Side-chain swaps in a nanobody against a VOC family protein

The target is a VOC family protein from Actinomycetes, possibly a single domain of it: MTRGDGTTEEAVPILRVADAAASARWYARLGFAVAWEHRFEPGLPAFVEVHRGRVRLFLSEHAGDARPDTLLYLRLNGIDAVAAEFGVPVGEEPWGRELALRDPDGNRIRVGEPVGPPPTPDP

The starting binder is a nanobody (VHH): QVQLVESGGGLVQAGGSLRLSCAASGRTSSIYYMGWFRRAPGKEREFVATIDAISGEIFYTDSVKGRFTISRDHAKNTVSLQMNSLRPEDTAVYYCAALRFYYPASLRGGGGYWGQGTRVTVSA

This is the structural model for those sequences.
Amino acid sequence: MTRGDGTTEEAVPILRVADAAASARWYARLGFAVAWEHRFEPGLPAFVEVHRGRVRLFLSEHAGDARPDTLLYLRLNGIDAVAAEFGVPVGEEPWGRELALRDPDGNRIRVGEPVGPPPTPDP
Amino acid sequence: QVQLVESGGGLVQAGGSLRLSCAASGRTSSIYYMGWFRRAPGKEREFVATIDAISGEIFYTDSVKGRFTISRDHAKNTVSLQMNSLRPEDTAVYYCAALRFYYPASLRGGGGYWGQGTRVTVSA
Repeated sequence: MTRGDGTTEEAVPILRVADAAASARWYARLGFAVAWEHRFEPGLPAFVEVHRGRVRLFLSEHAGDARPDTLLYLRLNGIDAVAAEFGVPVGEEPWGRELALRDPDGNRIRVGEPVGPPPTPDP
Repeated sequence: QVQLVESGGGLVQAGGSLRLSCAASGRTSSIYYMGWFRRAPGKEREFVATIDAISGEIFYTDSVKGRFTISRDHAKNTVSLQMNSLRPEDTAVYYCAALRFYYPASLRGGGGYWGQGTRVTVSA
């Protein structure tokens, strides 16, 4: 169990998308799966949660929620498989390896690798 | 929590016009959309028009586009539906709705506050 006593804090980005179902399929290529979807009525804007492990994103068709062209940095395992899936190069930077993607709505998704475990503090 | 009071229904001849009004009171800060739904006798409720409470983005069902106009008065928390070129198939009880959304999956979906409905009858 990687969570504490059930009070784990998190931030969940909300991304503006035109078609949440299409976006969810795009994010599935990054290993995300749909957790749930909501519409008030058929034909009204959708709101979708996608997740990969503990990483959650909200994909919102609601014009009042998020603005387009959001930049998001993700730290994911297996970025070479992501690079192969999207046909993009992995860049080598002083802080680590990363790649850059654009989702169907132009949201900019940078993907790096998880950092190592934090150092154990000295007594 | 939120009360919605509709007005403006009635009997009108085909080709005529009516204006529906809905006043909202109570706690409105969590409302995503305000708008109108209708239920014809023996039929399921159907979406008519909504306006995004924040962005002002407007949606209409196809059968009313070009004939109905939704508008909102922020100062009075009022949403209106101007219905022109009415047809007998527009006959229904019209409900004002205020739609709110919940983010947690355990509450997933939203809820709504609904008015009592106002009857619109369009005669041939």

The site has two parts. The target's strands supply the ring side chains of Trp36, His38, Phe47 and Phe58. Its loops supply Phe40, Glu41, Gly43, Leu44 and Pro45, along with His62, Ala63, Gly64 and Asp65. Numbering runs sequentially along each chain, not by an antibody scheme. However plausible they seem, the structures and binding effects here are computed predictions, not measurements.

Design 1. Here is the call for Y32F: predicted binding is down. In the starting binder, Tyr32 of CDR1 rests against target Phe40, His62 and Asp65 and forms a hydrogen bond to Asp65. Phenylalanine keeps the ring but lacks the hydroxyl, and the variant cannot be placed reliably on the target. The polar link to Asp65 therefore seems to matter.

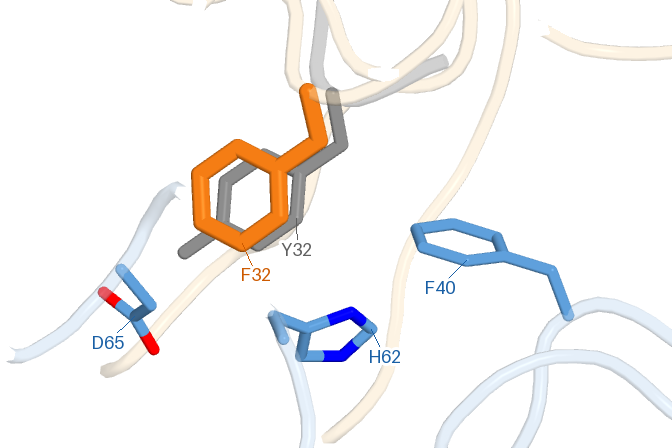
Y32F is shown with the old side chain in gray, the new one in orange, and target Phe40, His62 and Asp65 in blue. Throughout, dashed lines are the polar contacts of just the one model drawn; the text follows the consensus of the predictions, so the two can differ.

Design 2. If T50E goes ahead, the starting design is expected to remain the better binder by far. Thr50 in the binder's CDR2 only grazes target Leu44, and with glutamate there no dependable binding mode emerges. A longer, charged side chain is probably hard to accommodate beside a leucine, which offers nothing to replace the water around the charge.

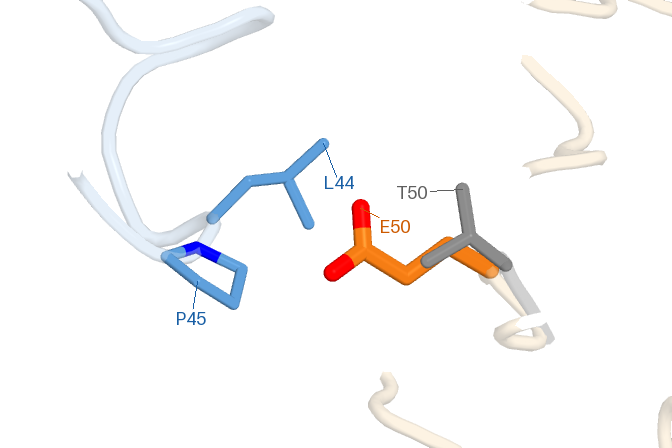
The T50E variant is laid onto the earlier design's pose, beside target Leu44 and Pro45.

Design 3. The binder receives the swap I54E, and the predicted outcome is essentially no change. Ile54 in CDR2 lies against target Gly64, and glutamate does the same, although the backbone of binder Gly110 loses its hydrogen bond to target His38. Position 54 may be exposed enough for a charge to stay in water. The swap is not kept.

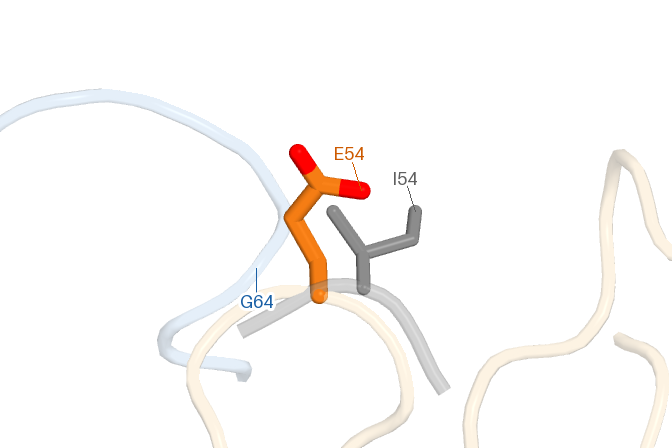
I54E is shown next to target Gly64.

Design 4. For F101N, the call is that computed binding falls. Phe101 in the binder's CDR3 sits among target Trp36, His38, Phe40 and Phe47, whereas the asparagine variant has no clear placement. A small polar amide is presumably a poor substitute for a broad nonpolar ring in such an aromatic setting.

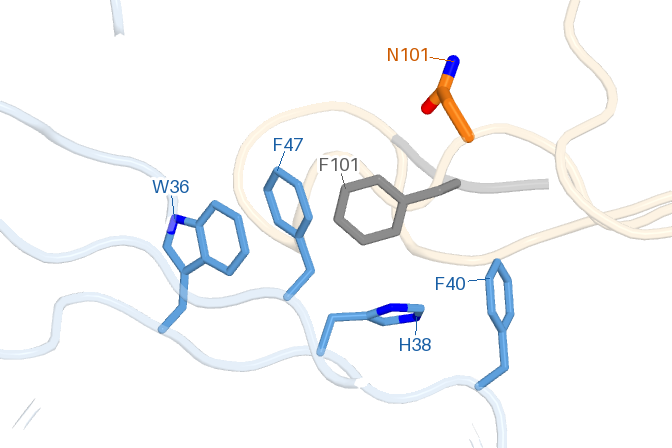
F101N is shown among target Trp36, His38, Phe40 and Phe47.

Design 5. With Y33I in place, the starting design is predicted to stay the better binder. Tyr33 in CDR1 meets target Phe40, Pro45 and His62 and hydrogen-bonds to His62. How the isoleucine variant would sit is uncertain. It gives up both ring and hydroxyl, so either loss could be responsible.

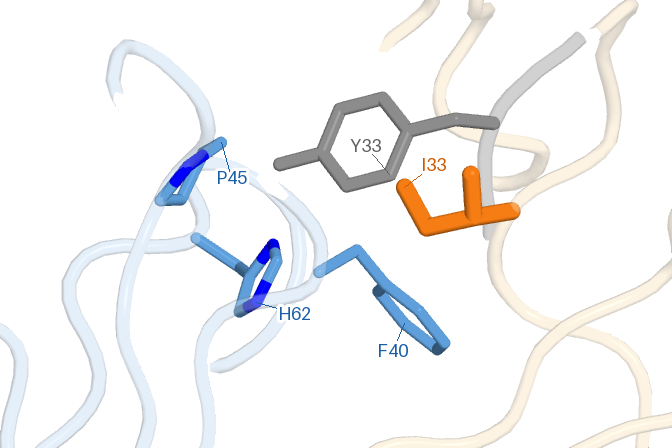
Y33I is shown with target Phe40, Pro45 and His62.

Design 6. The swap Y103R is made, and the modelled outcome is a steep decline in binding. Binder Tyr103, in CDR3, lies against target Phe47 and Phe58, and arginine leaves the complex without a trustworthy arrangement. These strand phenylalanines likely suit a flat ring better than a flexible, charged chain.

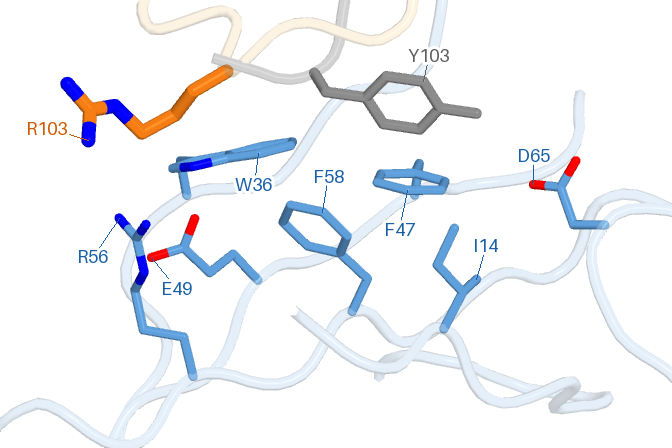
Y103R is shown with target residues including Trp36, Phe47, Glu49, Arg56 and Phe58.

Design 7. The call for A105P is that predicted binding goes up. Ala105 in CDR3 touches target Trp36, while proline reaches both Trp36 and His38. The neighboring binder Pro104 also comes against Trp36, though the hydrogen bond from the binder's Gly110 backbone to His38 is lost. Proline adds nonpolar surface and restricts the backbone, which may hold the loop against the target's rings. This becomes the best design so far, and A105P is carried forward.

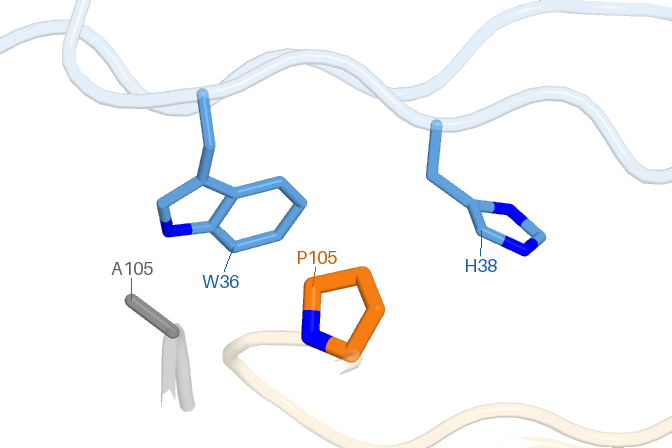
A105P is shown with target Trp36 and His38, the old binder laid onto the new pose.

Design 8. If L99P is added, the best design so far is expected to bind far better than the variant. Leu99 in the binder's CDR3 leans on target Phe40, and the proline version finds no convincing fit. Proline shortens the side chain's reach and removes a backbone NH, so it could both lose that contact and distort the base of the loop.

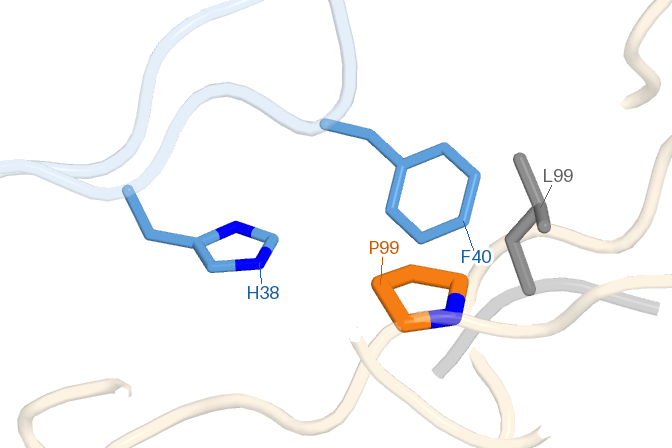
L99P is shown near target His38 and Phe40.

Design 9. Two swaps are made together, Y32F and I54L, and the predicted outcome is a large decline. Binder Tyr32 can no longer offer its hydroxyl to target Asp65, and the side chain at 54, previously against target Gly64, changes shape. The new contacts cannot be read with confidence. Y32F is unfavorable alone in design 1 and probably contributes, but the share of I54L is unknown.

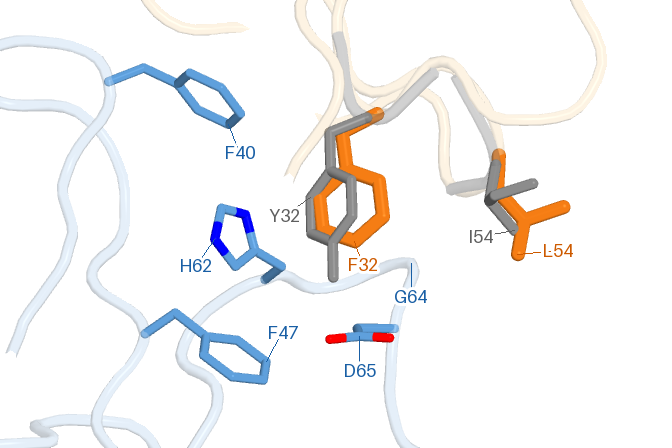
Y32F and I54L are shown with target Phe40, Phe47, His62, Gly64 and Asp65.

Design 10. Here is the call for S55Y: computed binding is sharply down. Ser55 in the binder's CDR2 sits against target Ala63, and the tyrosine variant has no well-defined position on the target. The loops may approach too closely here to admit a bulky ring.

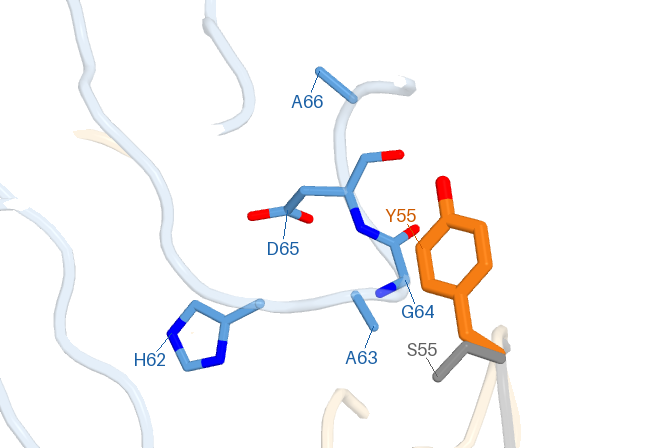
The S55Y variant is laid onto the earlier design's pose, beside target residues His62 through Ala66.

Design 11. Should Y32T go ahead, the best design so far is predicted to remain much the stronger binder. Binder Tyr32 spans target Phe40, His62 and Asp65, while threonine yields no reliable model of the complex. Threonine has a hydroxyl too, but probably holds it too near the backbone to reach Asp65, and it covers much less surface.

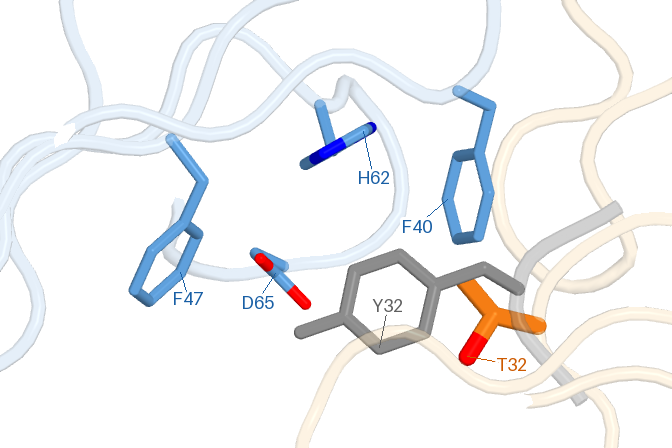
The Y32T variant is laid onto the earlier design's pose, with target Phe40, Phe47, His62 and Asp65.

Design 12. The binder takes the swap Y32R, and predicted binding is about unchanged. Arginine gives up the tyrosine's contact with target Phe40 but still meets His62, hydrogen-bonds to the Ala63 backbone and forms a salt bridge with Asp65. Elsewhere, binder Thr50 settles against target Leu44, binder Phe47 leaves target Glu41, and binder Asp52 loses its hydrogen bond to the target's Gly64 backbone. Gains and losses appear to cancel, suggesting that a long side chain able to bond with Asp65 can stand in for tyrosine. The best design so far keeps Tyr32.

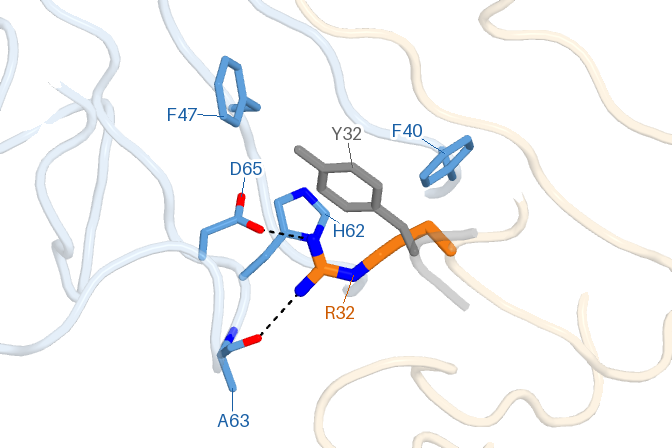
Y32R is shown with target Phe40, Phe47, His62, Ala63 and Asp65.

Design 13. For Y32E with R100E, the call is a large drop in predicted binding. Beforehand, binder Tyr32 bonds to target Asp65, and Arg100 in CDR3 only brushes target Phe40. Afterward, the binding mode is unresolved. Glutamate at 32 would plausibly repel Asp65, but neither swap is tested alone, so the loss cannot be assigned to one.

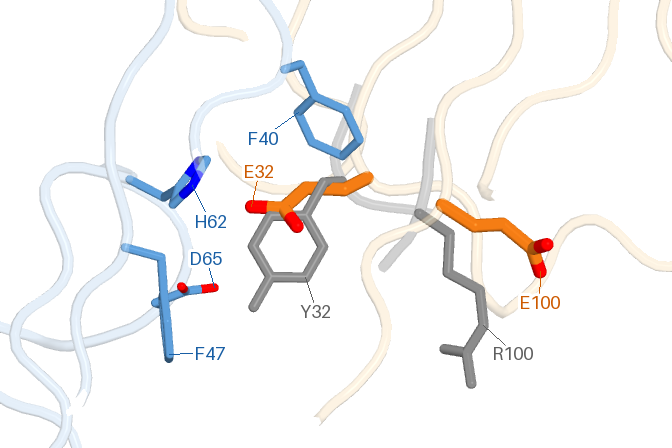
Y32E and R100E are shown with target Phe40, Phe47, His62 and Asp65.

Design 14. If S55A and I58T go ahead, the best design so far is expected to be outperformed. Both lie in CDR2. Alanine at 55 touches target Ala63 just as serine does, and position 58 has no consistent target contact before or after. A methyl group may suit the nonpolar Ala63 better than a hydroxyl, though this design alone cannot separate the swaps. Both are carried forward with A105P.

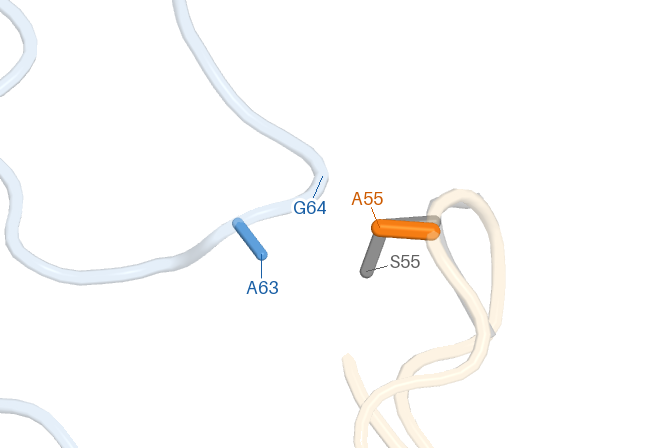
S55A is shown beside target Ala63 and Gly64.

Design 15. The swap Y103M is made, and the computed outcome is a large decline in binding. Methionine replaces the binder ring that meets target Phe47 and Phe58, and no credible bound arrangement results. Since both arginine and the nonpolar methionine fare badly, this position seems to need aromatic shape, or tyrosine specifically, more than hydrophobicity alone.

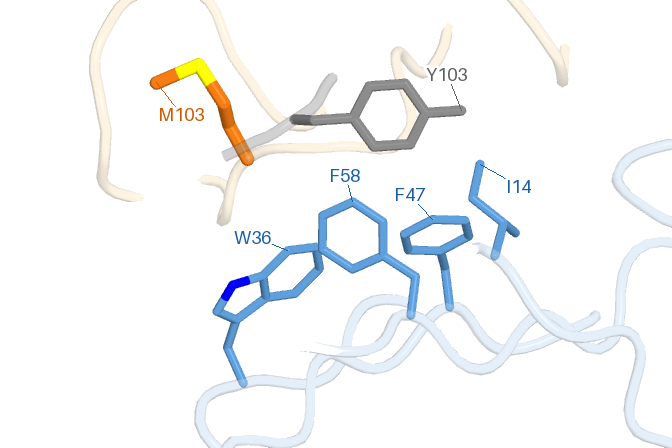
Y103M is shown with target Ile14, Trp36, Phe47 and Phe58.

Design 16. The call for T50A is that predicted binding rises. Alanine at binder position 50, like threonine, makes only glancing contact with target Leu44, so the contacts do not explain the gain. Taken with T50E, the result suggests a preference for a small nonpolar residue. T50A joins the best design so far.

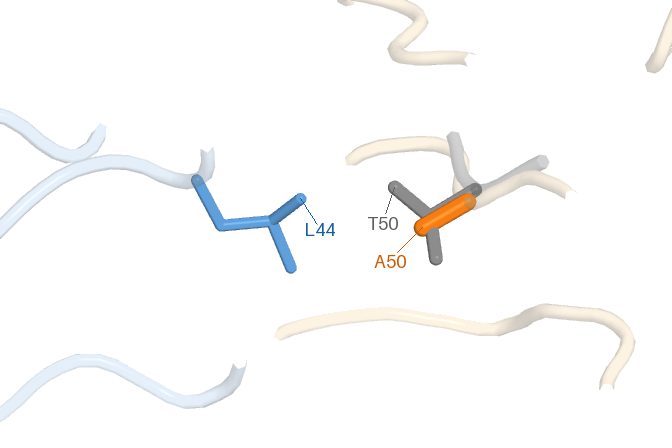
T50A is shown next to target Leu44.

Design 17. If A55S goes ahead, the best design so far is predicted to stay the better binder. Serine touches target Ala63 as alanine does, but binder Tyr103 loses a contact it has by now made with target Trp36. Because Thr58 stays in place, this reversal isolates position 55 and supports a benefit from alanine itself. Ala55 is retained.

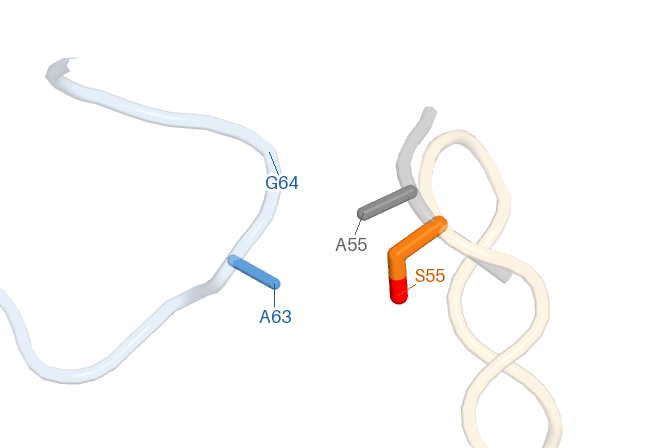
A55S is shown beside target Ala63 and Gly64.

The best overall is design 16, which carries T50A, S55A, I58T and A105P. Its interface is modelled with confidence, and it is predicted to bind far better than the start.

Its sequence is: QVQLVESGGGLVQAGGSLRLSCAASGRTSSIYYMGWFRRAPGKEREFVAAIDAIAGETFYTDSVKGRFTISRDHAKNTVSLQMNSLRPEDTAVYYCAALRFYYPPSLRGGGGYWGQGTRVTVSA

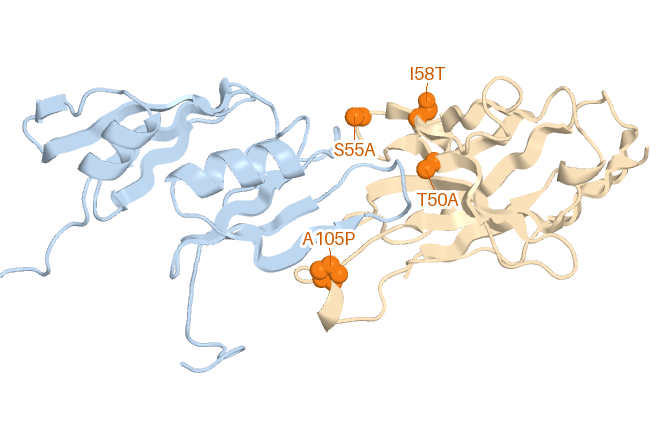
The whole final complex is shown with the target in pale blue, the binder in pale orange, and the side chains that differ from the start as orange spheres.

Against this target, the predictions favor a CDR3 that meets rings with rings. Binder Phe101 and Tyr103 cover the target's Trp36, His38, Phe40, Phe47 and Phe58, supported by Leu99 against Phe40 and by Pro104 and Pro105 against Trp36. In CDR1 they favor Tyr33, bonded to target His62, and a long hydrogen-bond donor at 32 that reaches target Asp65, either tyrosine or arginine. In CDR2 they favor small nonpolar side chains, with alanine at both 50 and 55, while 54 tolerates glutamate. Binder Phe37, Phe47, Asp52 and Phe59 also contact the target's loops, but their preferences are untested.

The predictions argue against removing the rings at binder positions 33, 101 and 103, and against a residue at 32 that cannot bond with target Asp65. They also disfavor an acidic side chain at 50, bulk at 55 and proline at 99.